# Side-chain swaps in a nanobody against diphthamide biosynthesis protein 3

The target was diphthamide biosynthesis protein 3 from Saccharomycetales.

Target sequence: MVLYDEIDLEDMSFDSESNTFFYPCPCGDQFQVSVDKLMDDSADMHIAACPNCGLEVSVRFEPDYLYELTGRQPEAQSVPEEVYV

Starting nanobody, numbered sequentially along the chain: QVQLVESGGGLAQAGGSLRLSCAASGRLSSNYDAAWFRQPPGKEREFVAAGRARTGRTYYADSVKGRFTISRDNAKNTVYLQMNSLKPEDTAVYYCAALDIRDPGHRDFNVYWGQGTQVTVSS

Structure prediction before any mutation:
Amino acid sequence: MVLYDEIDLEDMSFDSESNTFFYPCPCGDQFQVSVDKLMDDSADMHIAACPNCGLEVSVRFEPDYLYELTGRQPEAQSVPEEVYV
Amino acid sequence: QVQLVESGGGLAQAGGSLRLSCAASGRLSSNYDAAWFRQPPGKEREFVAAGRARTGRTYYADSVKGRFTISRDNAKNTVYLQMNSLKPEDTAVYYCAALDIRDPGHRDFNVYWGQGTQVTVSS
Repeated sequence: MVLYDEIDLEDMSFDSESNTFFYPCPCGDQFQVSVDKLMDDSADMHIAACPNCGLEVSVRFEPDYLYELTGRQPEAQSVPEEVYV
Repeated sequence: QVQLVESGGGLAQAGGSLRLSCAASGRLSSNYDAAWFRQPPGKEREFVAAGRARTGRTYYADSVKGRFTISRDNAKNTVYLQMNSLKPEDTAVYYCAALDIRDPGHRDFNVYWGQGTQVTVSS
């Protein structure tokens, strides 16, 4: 496995038509990873691969960023508002 | 208009060393990322080494790790590939590439390629 870098998802560009994140590759193509791939909890590490040269990057992200960008929101959750003494 | 010119290729014996240079001219940003690729005879082009301008980190294909070193002289606008402990399987045309990312969204970028320099390693 040849990792070119570790990158933050926030530094990738998102294409809403394909639901895919892209990052420039030095070969002239782009590393890419789909939303579905990033949502897959079975993976030990989230990888975006360049389809032309086979380079890979590991992708770090906060789930909230991914949910906000893709229109998926966390389920509603209760937040305790009050403190009683 | 950007031009990359590789030099330093040639014939080497196994165990020997060569140093490739990639001189860039034209309007590259000062923060372009550099990479070396190679195409062995009858094979597809493969990744060799890269350097990220922003972080200074370097990355190598497993086949060259520990033997090759990428470096950069920003004053000369030149990228180097130091190749030590050369093997016959290192025989290839070596290409340098420059990745110039021009916007924070990483959507406006260009990659420039050199014409290639031949490296031949005899046993």

All structures and binding outcomes were predicted by computation, and none was measured.

(1) L99I+R107K altered two CDR3 residues: Leu99, which lay against target Pro24 and Pro26, and Arg107, which touched target Ser13 and hydrogen-bonded to the Phe14 backbone. The variant was predicted to bind far more weakly than the starting design, which remained the incumbent. Although both swaps were conservative, no reliable complex emerged, and their effects could not be separated.

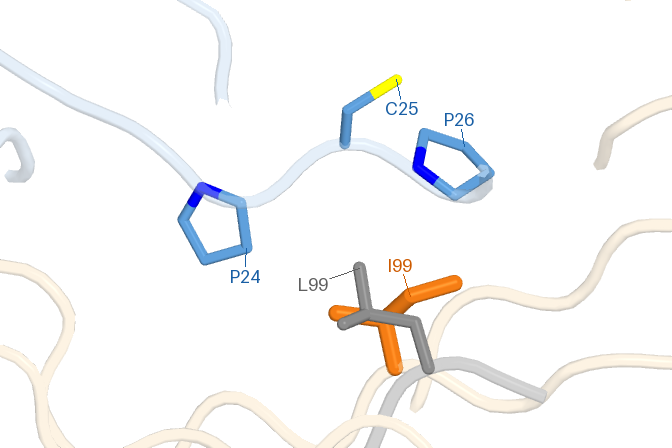
L99I beside target Pro24 and Pro26, with the old side chain gray, the new one orange and target residues blue. Each close-up shows one of several predicted models, with close polar atoms joined by dashes; the description keeps to bonds found in a majority of the models.

(2) L99K replaced the leucine on target Pro24 and Pro26 with lysine. The modelled interaction got much weaker. The binding geometry was uncertain, but a charge would plausibly be costly to bury against nonpolar proline rings.

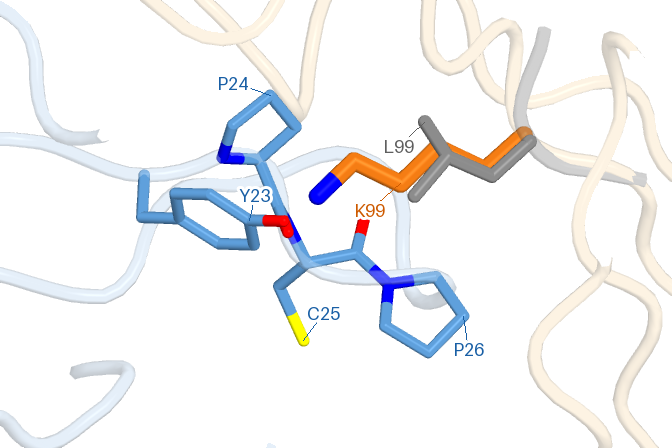
L99K overlaid on the incumbent's pose, near target Pro24 and Pro26.

(3) R52I changed CDR2 Arg52, which contacted target Tyr4, formed a salt bridge with Asp5 and hydrogen-bonded to Tyr23. The swap was predicted to weaken binding. The variant could not be placed with confidence, though isoleucine's inability to make either polar interaction offered a likely reason.

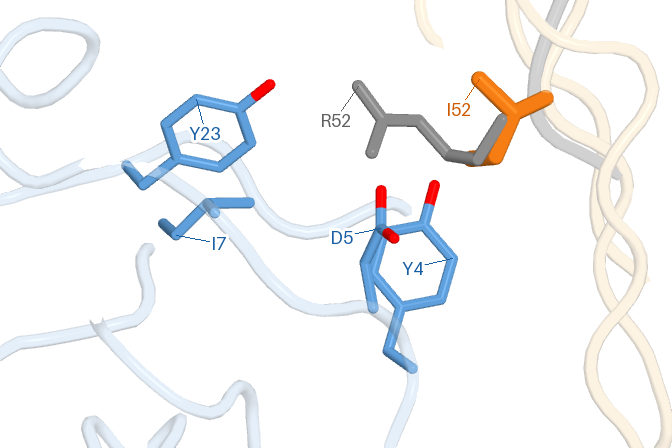
R52I overlaid on the incumbent's pose, near target Tyr4, Asp5 and Tyr23.

(4) R52K+L99M exchanged the arginine paired with target Asp5 and the leucine on the target prolines. It scored far below the incumbent and gave no dependable pose. Keeping a positive charge at one site and a nonpolar chain at the other was apparently insufficient.

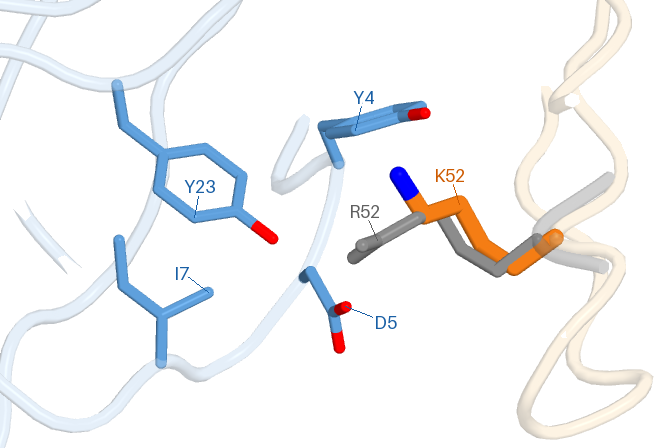
R52K overlaid on the incumbent's pose, near target Tyr4, Asp5 and Tyr23.

(5) R107Y put tyrosine where CDR3 Arg107 met target Ser13 and the Phe14 backbone. Predicted binding was essentially unchanged, and the swap was not kept. Tyr107 rested on Ser13 and hydrogen-bonded to it, while the bond to Phe14 disappeared, suggesting that this arginine was dispensable.

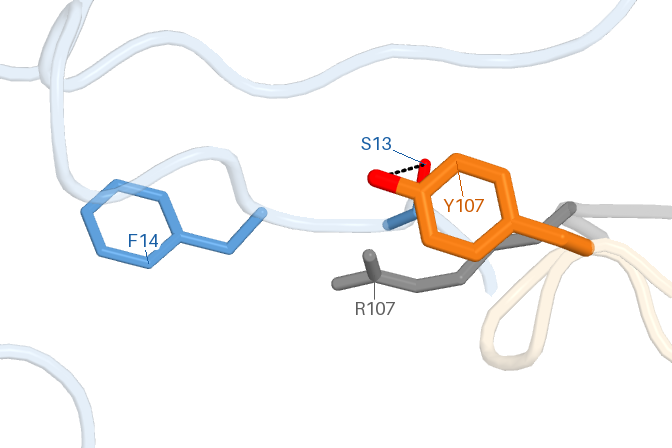
R107Y beside target Ser13 and Phe14.

(6) A50W+L99Y introduced aromatic rings at CDR2 Ala50, which touched target Tyr4, and at Leu99, on the target prolines. The predicted loss was large, with no trustworthy pose. Either ring might have crowded a site that suited a smaller residue.

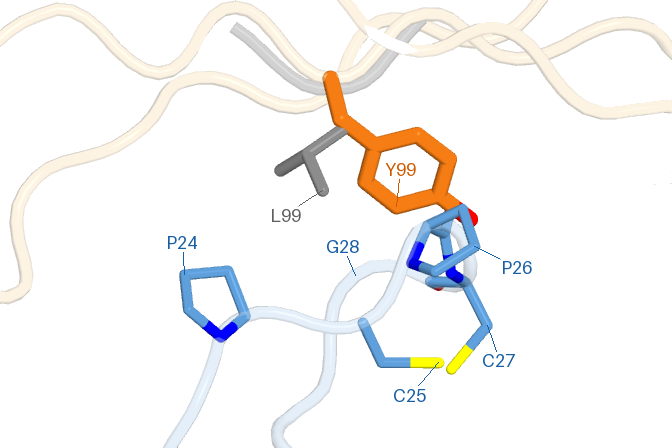
L99Y overlaid on the incumbent's pose, along target Pro24 to Gly28.

(7) G105N+R107A changed CDR3 Gly105, which grazed target Ser13, and Arg107, which engaged Ser13 and Phe14. The variant was predicted to bind more tightly and became the incumbent. Asn105 hydrogen-bonded to the backbone of target Glu10, while Ala107 only brushed target Ser13 and Gln30. The new amide's bond may have supplied the gain, but neither swap was tested alone.

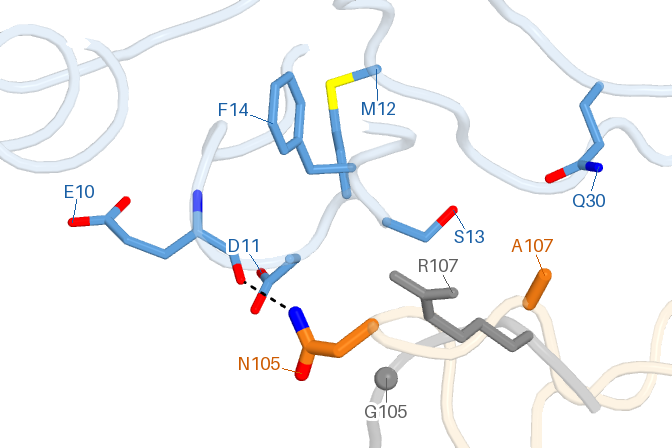
G105N+R107A near target Glu10, Ser13, Phe14 and Gln30.

(8) Y59V shortened CDR2 Tyr59, which rested on target Tyr4 and Asp5. The modelled interaction got much stronger, and the swap was carried forward. Val59 still touched Tyr4, and nanobody Arg57 now lay against target Asp5 and hydrogen-bonded to the Leu3 and Tyr4 backbone. Some CDR3 contacts with target Tyr23 and Cys25 lapsed. Removing the ring probably gave Arg57 room to engage the target's N-terminal segment.

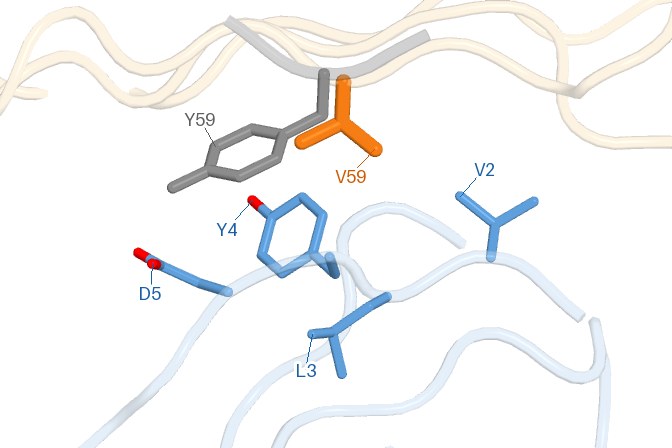
Y59V beside target Val2 to Asp5.

(9) R57I replaced CDR2 Arg57, which held the backbone of target Leu3 and Tyr4 and formed a salt bridge with Asp5. The variant scored far below the incumbent. Ile57 scarcely reached Tyr4 and Asp5, and nanobody Phe47 and Val111 lost touch with target Val2 and Pro26, respectively. The site appeared to need arginine's reach, charge and hydrogen-bond donors.

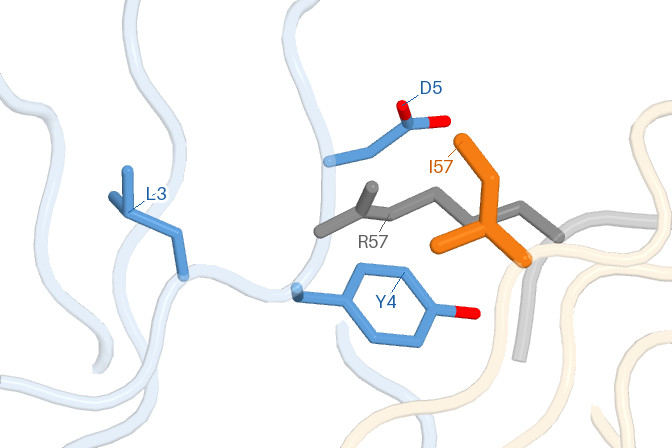
R57I beside target Leu3, Tyr4 and Asp5.

(10) R57F+V111Q exchanged the same arginine together with CDR3 Val111, which sat against target Pro26 and Gly28. The pair was predicted to weaken binding greatly. Phe57 made only packing contacts with target Tyr4 and Asp5, while Gln111 hydrogen-bonded to the Pro26 backbone and touched Gly28. Given the R57I result, losing arginine's polar interactions was the likelier cause.

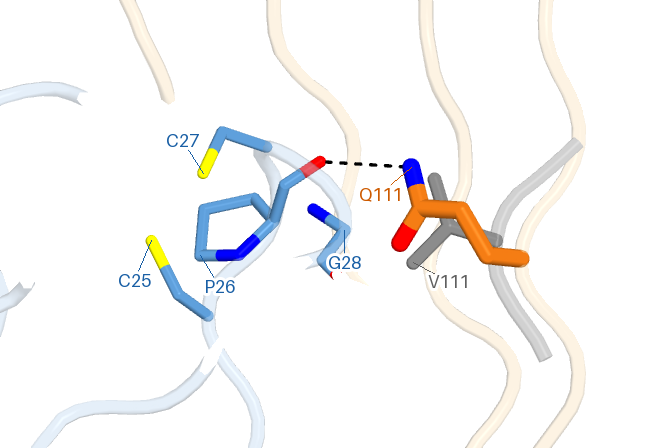
V111Q beside target Cys25 to Gly28.

(11) F109Y added a hydroxyl to CDR3 Phe109, which contacted target Pro24 and Gln30. It scored about level with the incumbent and was not adopted. Tyr109 kept both contacts, although nanobody Val111 slipped off target Pro26. The ring seemed to be what mattered, as the hydroxyl found no target partner.

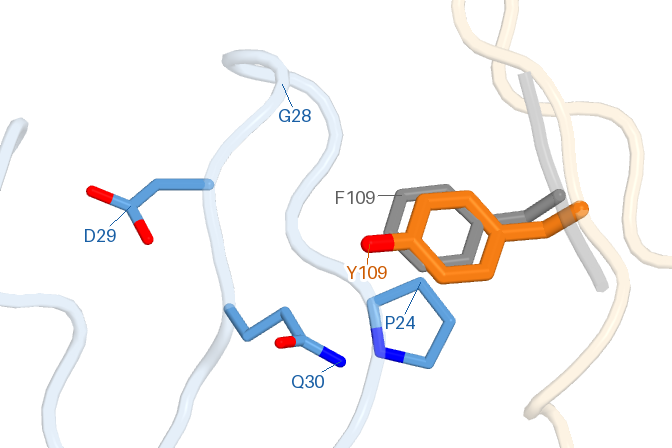
F109Y beside target Pro24 and Gln30.

(12) A97F+L99W enlarged CDR3 Ala97, in marginal contact with target Pro26, and Leu99, on Pro24 and Pro26. The modelled interaction became far weaker, and the nanobody's placement was unresolved. Excess bulk against the prolines was a plausible explanation.

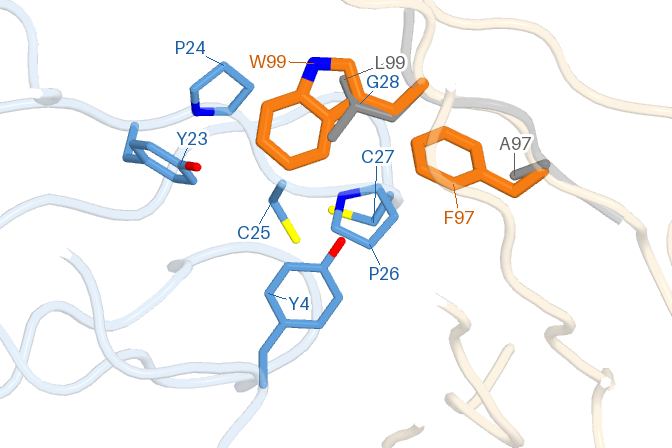
A97F+L99W overlaid on the incumbent's pose, near target Tyr4 and Tyr23 to Gly28.

(13) D100E+V111T changed CDR3 Asp100, which had no persistent target contact, and Val111, on target Pro26 and Gly28. The swaps were predicted to strengthen binding, and both were kept. Thr111 hydrogen-bonded to the backbone of Pro26 and Gly28 and touched Cys27, whereas Glu100 made no lasting contact. Threonine probably helped by adding a hydroxyl within a valine-like shape, although an indirect effect of Glu100 could not be excluded.

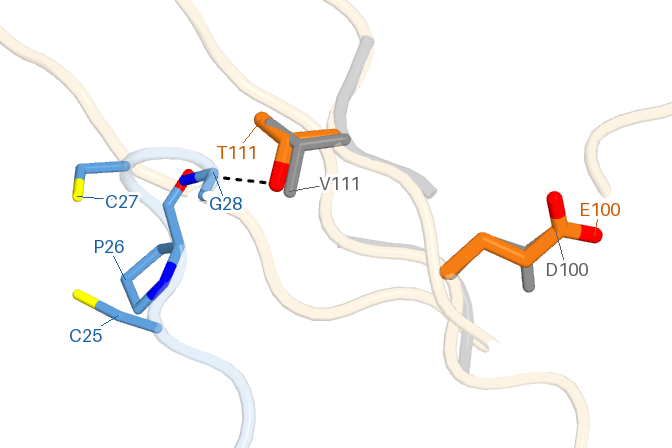
D100E+V111T with target Cys25 to Gly28.

(14) L99P+T111N replaced the leucine on the target prolines and the threonine bonded to the adjoining backbone. The result was a large predicted loss. Pro99 touched target Pro24, Cys25 and Pro26, but Asn111 had no stable partner, and nanobody His106 lost its hold on target Asp11 and Tyr23. Proline may have distorted CDR3, compounding the loss of the threonine's bonds.

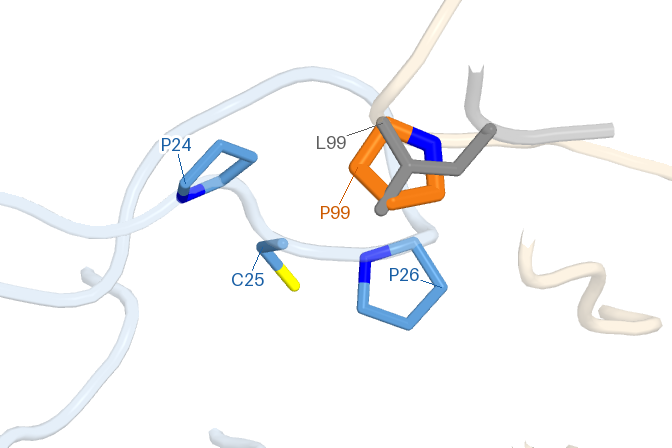
L99P beside target Pro24, Cys25 and Pro26.

(15) R57H+L99D altered the arginine spanning target Leu3 to Asp5 and the leucine on Pro24 and Pro26. The variant was predicted to bind far more weakly, and no pose was reliable enough to interpret. Histidine is shorter than arginine and mostly neutral, and aspartate would bring charge to a nonpolar site, so either could have contributed.

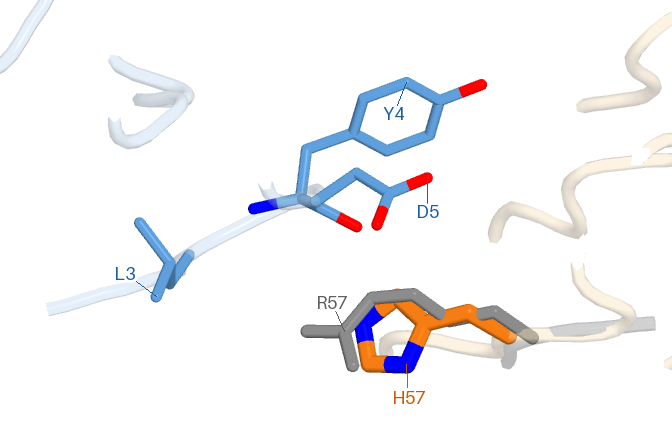
R57H overlaid on the incumbent's pose, near target Leu3, Tyr4 and Asp5.

(16) A35M+H106K changed CDR1 Ala35, on target Pro26, and CDR3 His106, which hydrogen-bonded to the target's Asp11 backbone and lay against Tyr23 and Pro24. It scored far below the incumbent. Met35 reached target Pro26, Cys27 and Leu55, but Lys106 made no sustained contact. Nanobody Asp33 and Arg52 shifted their contacts around target Tyr4, and framework Phe37 and Phe47 parted from target Pro26 and Val2, respectively. Loss of the histidine ring, crowding by methionine, or both may have been responsible.

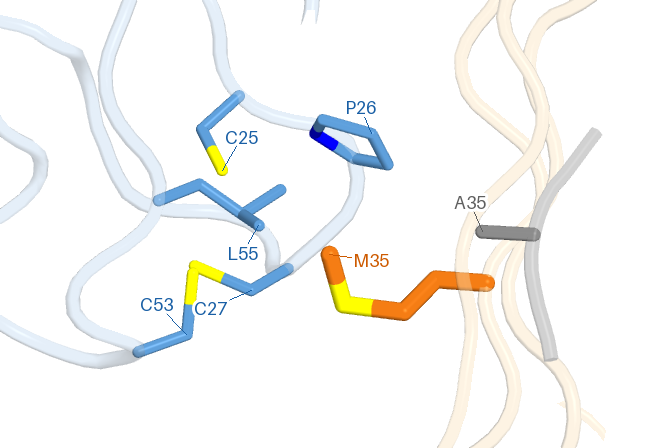
A35M near target Pro26, Cys27 and Leu55.

The best design was variant 13, which carried Y59V+D100E+G105N+R107A+V111T. It had a confidently modelled interface and was predicted to bind far more tightly than the starting nanobody.

Final sequence: QVQLVESGGGLAQAGGSLRLSCAASGRLSSNYDAAWFRQPPGKEREFVAAGRARTGRTVYADSVKGRFTISRDNAKNTVYLQMNSLKPEDTAVYYCAALEIRDPNHADFNTYWGQGTQVTVSS

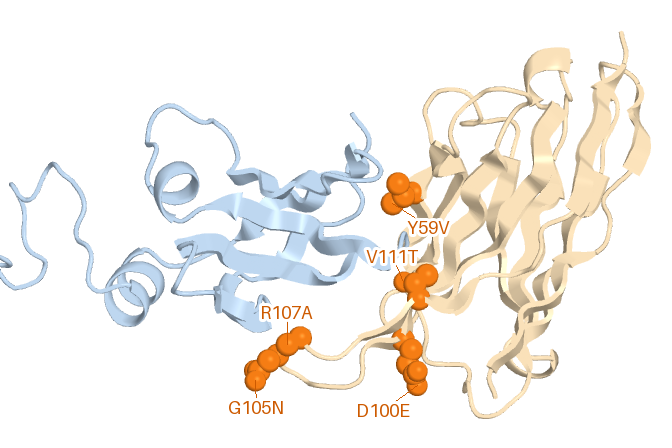
The final complex, with the target pale blue, the nanobody pale orange and side chains that differ from the start as orange spheres.

At target Leu3 to Asp5, the predictions favored nanobody Arg52 and Arg57, which supplied salt bridges and hydrogen bonds, with a compact valine at position 59. Along target Pro24 to Gly28, they favored leucine at nanobody position 99 for the proline rings and probably threonine at 111 for the backbone. Phenylalanine and tyrosine served equally at 109. Near target Glu10 and Asp11, nanobody Asn105 and His106 appeared useful as backbone partners, though only paired swaps tested them, and position 107 needed no long side chain. Framework Phe37, Phe47 and Trp113 added nonpolar contacts but were never varied.

The predictions disfavored every variant that replaced nanobody Arg52, Arg57, Leu99 or His106. They also disfavored those with larger residues at positions 35, 50 or 97, although that bulk always accompanied a swap of Leu99 or His106.